# Mutating an antibody Fv against antibiotic biosynthesis monooxygenase

Target, antibiotic biosynthesis monooxygenase from Roseobacteraceae: MNEIVIIARIVPEDGQSDLVRAAIEELAFASREEAGNKGYDVFVSPHRRSEFLIHEIWSGAQAIINHGRMSHMVRFKEAVNGKAQISVQKLAKL

Starting Fv, with heavy (HC) and light (LC) chains each numbered sequentially: VH: QVQLQQSGPRLVRPSQTLSLTCAISGDSINARGVYWSWIRQSPSRGLEWLGRTFGRSSRYNKYAVSVESRITVNPDTSRNQFTLQLNSVTPEDTALYYCARVKESKDGNSSIDYWGQGTLVTVSS VL: QSALTQPASVSGSPGQSITISCTGTSSDVGFGYSVHWYQQHPDKAPKVLLYEDSKRPSGVSSRFSGSKSGNTASLTISGLQAEDQADYHCQSTTIRGFLVFGGGTKLTVL

Folding the sequences together gives this model.
Amino acid sequence: MNEIVIIARIVPEDGQSDLVRAAIEELAFASREEAGNKGYDVFVSPHRRSEFLIHEIWSGAQAIINHGRMSHMVRFKEAVNGKAQISVQKLAKL
Amino acid sequence: QVQLQQSGPRLVRPSQTLSLTCAISGDSINARGVYWSWIRQSPSRGLEWLGRTFGRSSRYNKYAVSVESRITVNPDTSRNQFTLQLNSVTPEDTALYYCARVKESKDGNSSIDYWGQGTLVTVSS
Amino acid sequence: QSALTQPASVSGSPGQSITISCTGTSSDVGFGYSVHWYQQHPDKAPKVLLYEDSKRPSGVSSRFSGSKSGNTASLTISGLQAEDQADYHCQSTTIRGFLVFGGGTKLTVL
């Protein structure tokens, strides 16, 4: 199994949740079209409605490198810069 | 004091494009923590949110599913205003149209804090 | 069909209290999103009456109060006055970021 799992947590600043949600939705739509993407799902919690969690599955490390350089990723970073806190965890499935 | 002043034609023929403008005073279209929307009201559907824009960019516009194939909302930062264009109108688009400022609060609970005066648009031949 | 359900009409006499309900679904009010209320007099634009379930903007009388439990929000008007005769709309947000409204309630003061 060469698949890599990513969990991204995105926490918008106050007053930025709708903008950040829209940016995430654009990012997710485009990311699902990448050849190396095996899954890209966005979640929101009923307990932390201003927090977004992204569960990503990639075919391997090269797919993640390619993803980081895509125009939709560049646009996403620019759109949310200074408007959200982002943390990323790379995981292996048990 | 934020004020939203609407303008545009009140009569539109079927199949044409409905166009309305909302001019903003007392705030900037680029203000942080808000976005700008169009809402319409009819006896059969009540209040219906149509769509939104975030100031200088239409990239993150979102539209109600019922109109998404026919609607465009365009910001104009140089004139501090935004427009509604609804293509291919039918008599079912006859309604009272409002522009609005939507304020985002904690946890994404968006509310409308300012409404335009309303424009009754009739779609009839 | 409206995403939020309100009674079509309610009525009361001056000095009484009335309550208007607004019931949503698990993907809006029941998910935990706030309910906002707008008052609309005839031939006027709506104006915000309550936001975030129960908060009053400056200039709104304390006779207007709000609460929310589960899928249902409530607007209560105490000490009913003739000028309270108006349409009342509730609004919330869905998990996908759409604004959704109730069908509206016509309040008649007898």

All structures and binding effects described here were inferred by computation rather than measured.

## Trial 1

LC G32->E with LC Y33->E was predicted to be strongly deleterious relative to the starting baseline. Both CDR-L1 residues had engaged target R49, the glycine through a backbone hydrogen bond and the tyrosine through packing. Glutamates might seem suited to an arginine, but no reliable pose emerged.

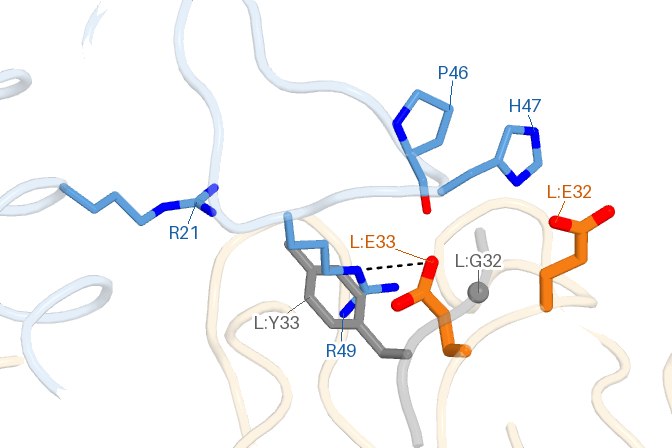
LC G32->E and LC Y33->E near target R21, P46, H47 and R49, with old side chains gray, new ones orange and target residues blue. The close-ups each come from a single predicted structure, whose polar contacts are dashed; the text counts only contacts that most of the models share.

## Trial 2

HC R59->S with LC F31->Y made binding much less likely, by the model. HC R59 in CDR-H2 had formed a salt bridge with target E26, while LC F31 lay against target V44, S45, P46 and R49. Serine cannot keep that bridge, and tyrosine adds a hydroxyl, but the uncertain pose implicated neither in particular.

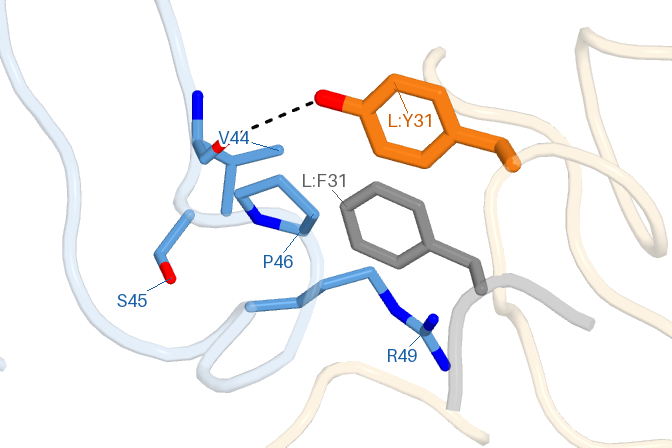
LC F31->Y beside target V44, S45, P46 and R49.

## Trial 3

HC R32->K with HC F54->V was predicted to be very harmful. HC R32 in CDR-H1 had paired with target E13, and HC F54 in CDR-H2 had covered target D18 and L19. Valine may have been too small to replace the ring, although the variant could not be placed reliably.

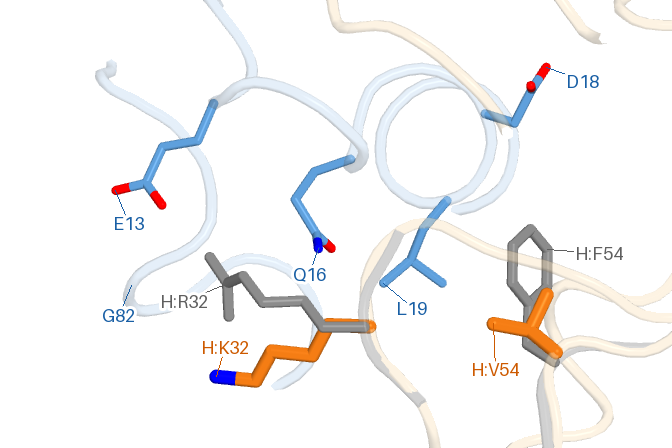
HC R32->K and HC F54->V, overlaid on the baseline pose near target E13, D18 and L19.

## Trial 4

The prediction for HC E104->Y with LC T94->D was strongly deleterious. HC E104 in CDR-H3 had hydrogen-bonded to the backbone of target Q16, S17 and D18, whereas LC T94 in CDR-L3 had no persistent contact. A carboxylate suits the exposed amides at the start of a helix, a fit tyrosine probably could not reproduce. No dependable pose was available to check this.

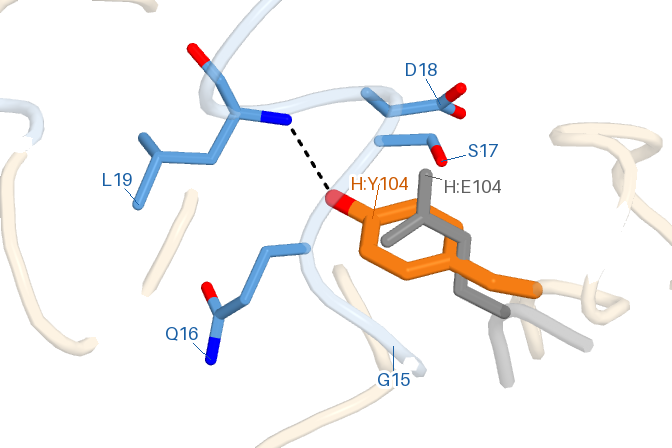
HC E104->Y beside target G15 through L19.

## Trial 5

HC R32->K with HC Y35->I was predicted to be highly beneficial, and both entered the baseline. HC K32 gave up the salt bridge to target E13 and only grazed target Q16. HC I35, also in CDR-H1, rested against target D18 as the tyrosine had.

Elsewhere, target D18 lost its hydrogen bond with HC S110 and its close approach to the like-charged HC E104, while HC R59 gained packing against target R75. Reduced repulsion between the acids may have helped, but neither mutation was isolated. The lysine's acceptance here cast suspicion on HC F54->V in trial 3.

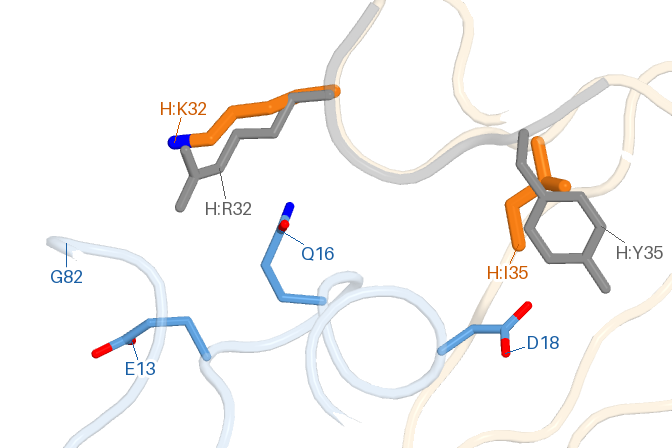
HC R32->K and HC Y35->I near target E13, Q16 and D18.

## Trial 6

With HC A31->S and HC K106->N, the Fv was much less likely to bind than the new baseline, by the model. Neither original residue, in CDR-H1 and CDR-H3 respectively, held a stable contact in that baseline. The variant's pose was uncertain, and the contacts offered no explanation.

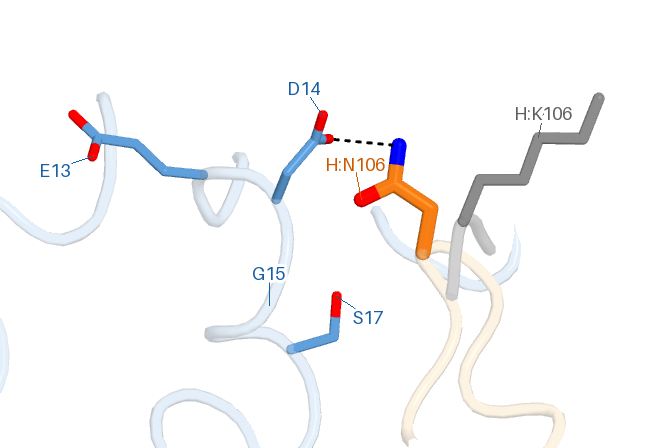
HC K106->N with target E13, D14, G15 and S17.

## Trial 7

Combining HC F54->K and LC Y33->T was predicted to be very harmful. In the baseline, HC F54 covered target D18 and L19, while LC Y33 hydrogen-bonded to target R21 and leaned on target R49. No convincing pose remained, suggesting that any attraction between lysine and target D18 could not offset removing two rings.

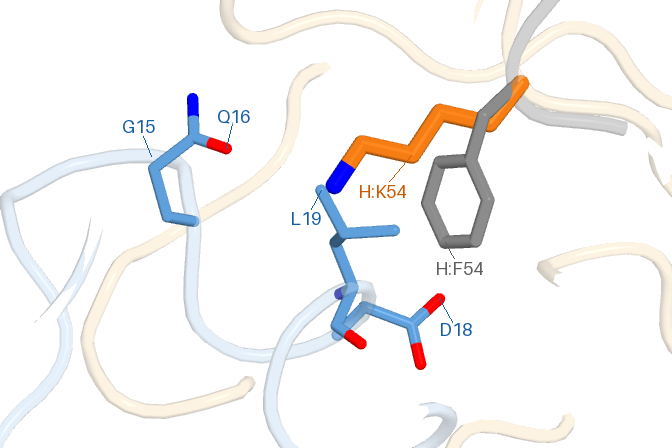
HC F54->K, overlaid on the baseline pose near target D18 and L19.

## Trial 8

HC R59->S with LC F31->L was predicted to be strongly deleterious. Serine again removed the charge that paired with target E26. Leucine kept LC 31 hydrophobic but lacked the flat face that had met target V44 through P46. With the pose unresolved, the shared serine could have explained both this result and trial 2.

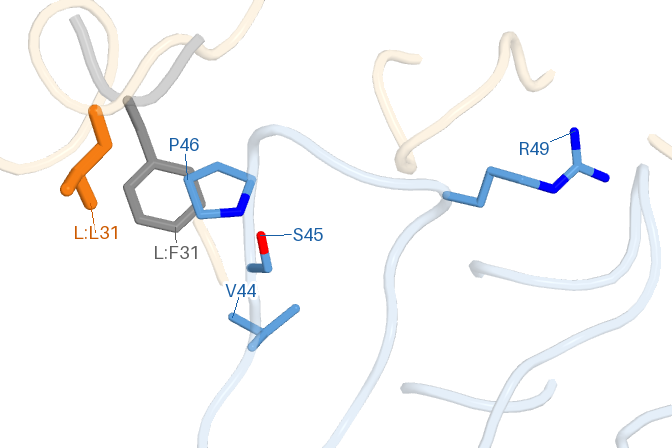
LC F31->L beside target V44, S45, P46 and R49.

## Trial 9

HC D107->T with LC F31->D left the Fv less likely to bind, by the model. In CDR-H3, HC 107 exchanged packing and a salt bridge with target R49 for a backbone hydrogen bond. LC D31 left the phenylalanine's patch to touch and hydrogen-bond with target H47. The pose shifted, and HC R52 lost its salt bridge to target D18, which again lay near HC E104. The new hydrogen bonds apparently did not repay these costs.

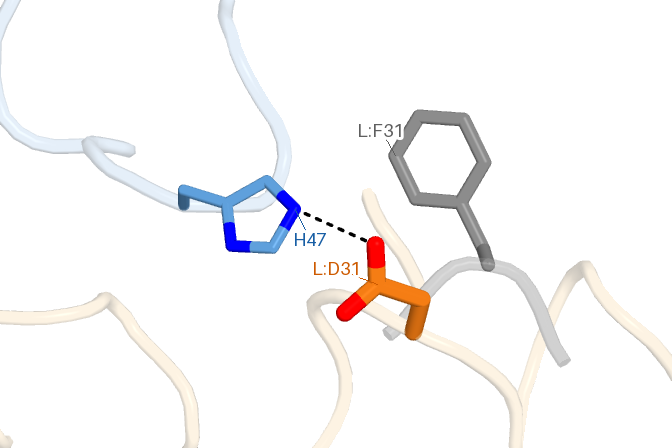
LC F31->D beside target H47, with the old binder overlaid on the new pose.

## Trial 10

The model rated HC K32->L with LC Y33->Q very harmful. HC 32 remained peripheral, brushing target G15 and Q16. LC Q33 lost the tyrosine's hydrogen bond to target R21 and scarcely reached target R49, which also lost contact with LC F31. Target D18 again traded its bridge with HC R52 for proximity to HC E104. The tyrosine may therefore have helped organize the interface, though the leucine could have contributed to the loss.

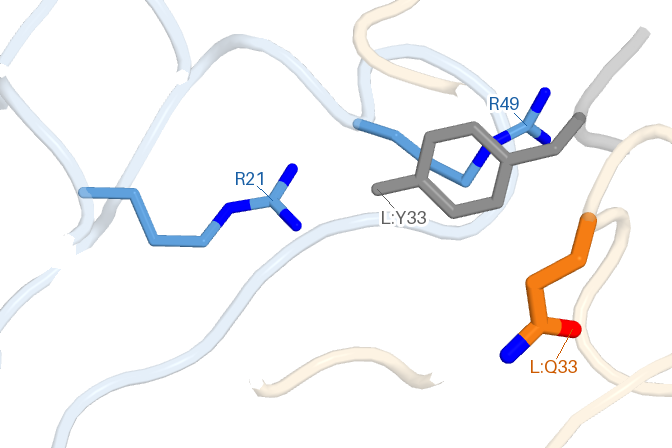
LC Y33->Q near target R21 and R49.

## Trial 11

HC K32->M with HC D107->K was predicted to be harmful. HC M32 replaced a glancing contact with target Q16 by packing against target K83. HC K107, however, lost the aspartate's salt bridge and merely skimmed target R49 and S50. Reversing the charge beside an arginine plausibly outweighed the added packing.

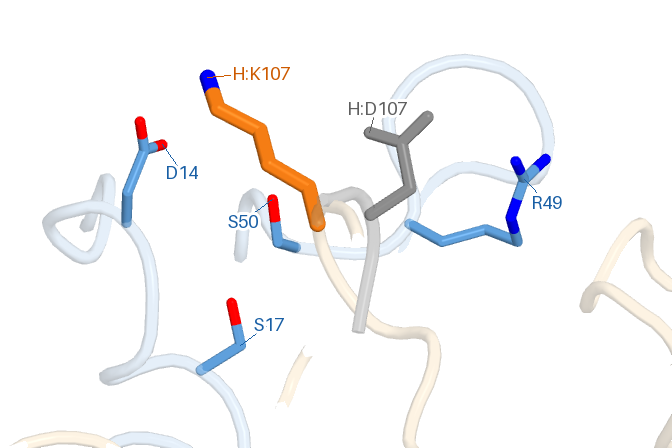
HC D107->K near target R49 and S50.

## Trial 12

By the model, LC F31->N with LC G32->Y made binding far less likely. LC N31 retained none of the phenylalanine's contacts. LC Y32 settled against target P46 and H47 but lost the backbone hydrogen bond to target R49, which bonded to the LC T93 backbone instead. A ring one position along seemed a poor substitute for the original arrangement.

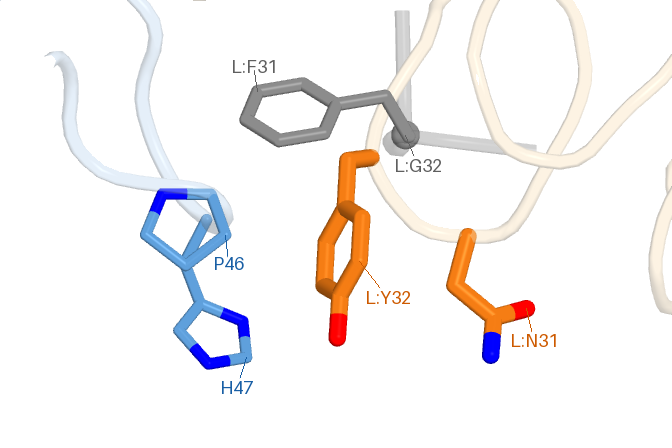
LC F31->N and LC G32->Y near target P46 and H47, with the old binder overlaid on the new pose.

## Trial 13

HC Y60->V with LC I95->Y was predicted to be severely deleterious. HC Y60 in CDR-H2 had spanned the target's helical residues L19, A22, A23, E26 and A79, also hydrogen-bonding to that glutamate. The backbone of LC I95 in CDR-L3 had bonded to target R21. Valine may have underfilled one site, or tyrosine crowded the other; no trustworthy pose distinguished these possibilities.

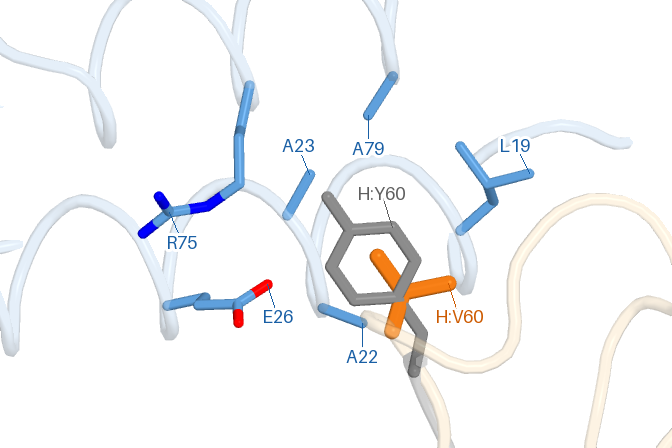
HC Y60->V among target L19, A22, A23, E26 and A79.

## Trial 14

For HC F54->Y with LC Y33->F, the predicted effect was very harmful. One ring gained a hydroxyl near target D18 and L19, while the other lost the hydroxyl that probably bonded to target R21. The absence of a settled pose suggested that aromatic character alone was insufficient at one or both sites.

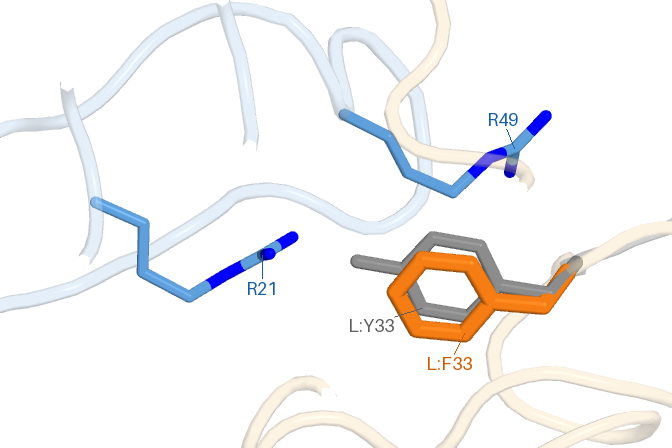
LC Y33->F, overlaid on the baseline pose near target R21 and R49.

## Trial 15

HC G108->Y with LC G32->E was predicted to be strongly deleterious. HC G108 in CDR-H3 had lightly touched target S17, and the LC G32 backbone had bonded to target R49. Glycine permits tight turns and close approaches that larger residues may have obstructed, although the variant's placement was uncertain.

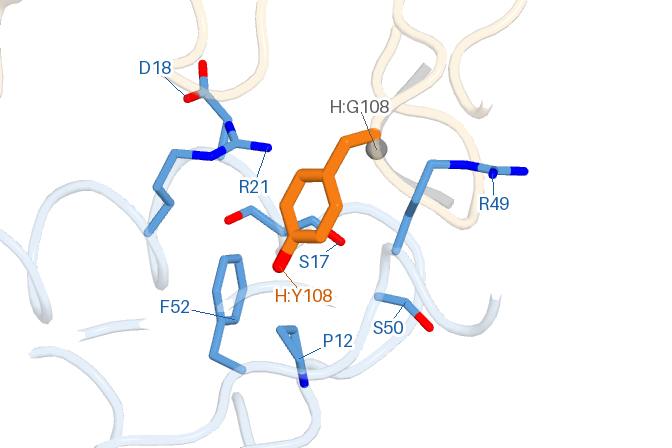
HC G108->Y, overlaid on the baseline pose near target S17, R21 and R49.

## Trial 16

HC K106->N with HC N109->S was predicted to be helpful, and both were carried forward. Neither CDR-H3 position had held a persistent contact; afterward, HC N106 just reached target S50 and HC S109 still had none. These contacts did not explain the gain. HC K106->N had also appeared in trial 6, so the accompanying mutation evidently mattered.

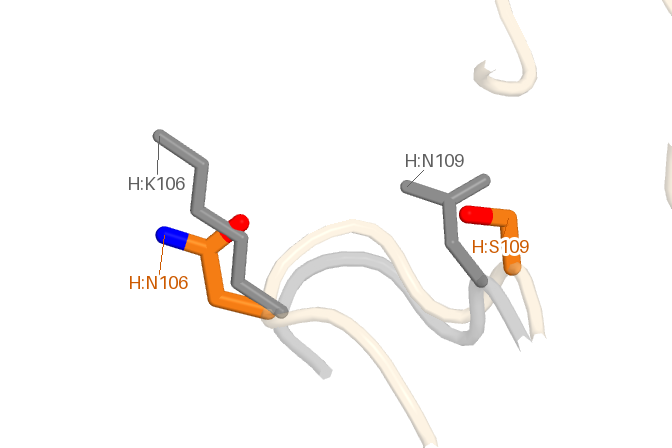
HC K106->N and HC N109->S, with no target residue close enough to show.

## What the target wants from a binder

The best design combined HC R32->K, Y35->I, K106->N and N109->S and was much more likely to bind than the starting Fv, by the model, with a confidently predicted interface.

Final sequence: VH: QVQLQQSGPRLVRPSQTLSLTCAISGDSINAKGVIWSWIRQSPSRGLEWLGRTFGRSSRYNKYAVSVESRITVNPDTSRNQFTLQLNSVTPEDTALYYCARVKESNDGSSSIDYWGQGTLVTVSS VL: QSALTQPASVSGSPGQSITISCTGTSSDVGFGYSVHWYQQHPDKAPKVLLYEDSKRPSGVSSRFSGSKSGNTASLTISGLQAEDQADYHCQSTTIRGFLVFGGGTKLTVL

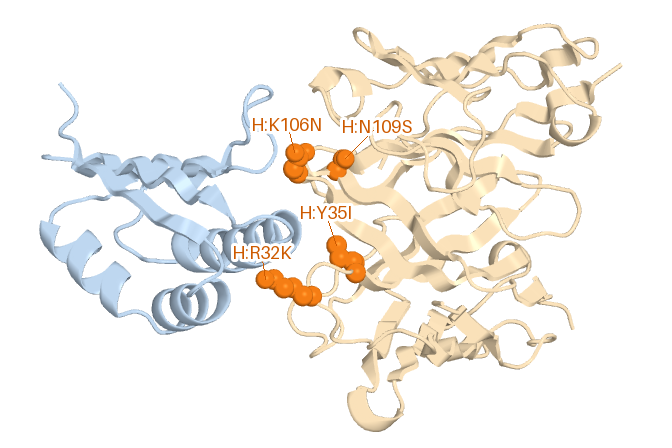
The final complex, with the target pale blue, the binder pale orange and side chains that differ from the start as orange spheres.

Along the target's helices, the predictions favored hydrophobic packing from HC I35, F54 and Y60. Positive side chains at HC R52, K62 and R59 paired with target D18, E25 and E26, respectively, and the HC E104 carboxylate met the backbone of target S17 and D18.

At the target's V44 to R49 loop, they favored aromatic LC F31 and Y33, glycine at LC 32, and an acid at HC 107 facing target R49. LC I95 added packing against target V44 and a backbone hydrogen bond to target R21.

The predictions argued against shrinking the contacting rings, changing their hydroxyls, enlarging the interface glycines or removing the charges at HC 59, 104 and 107. Because all mutations came in pairs, these preferences for individual positions remained inferences.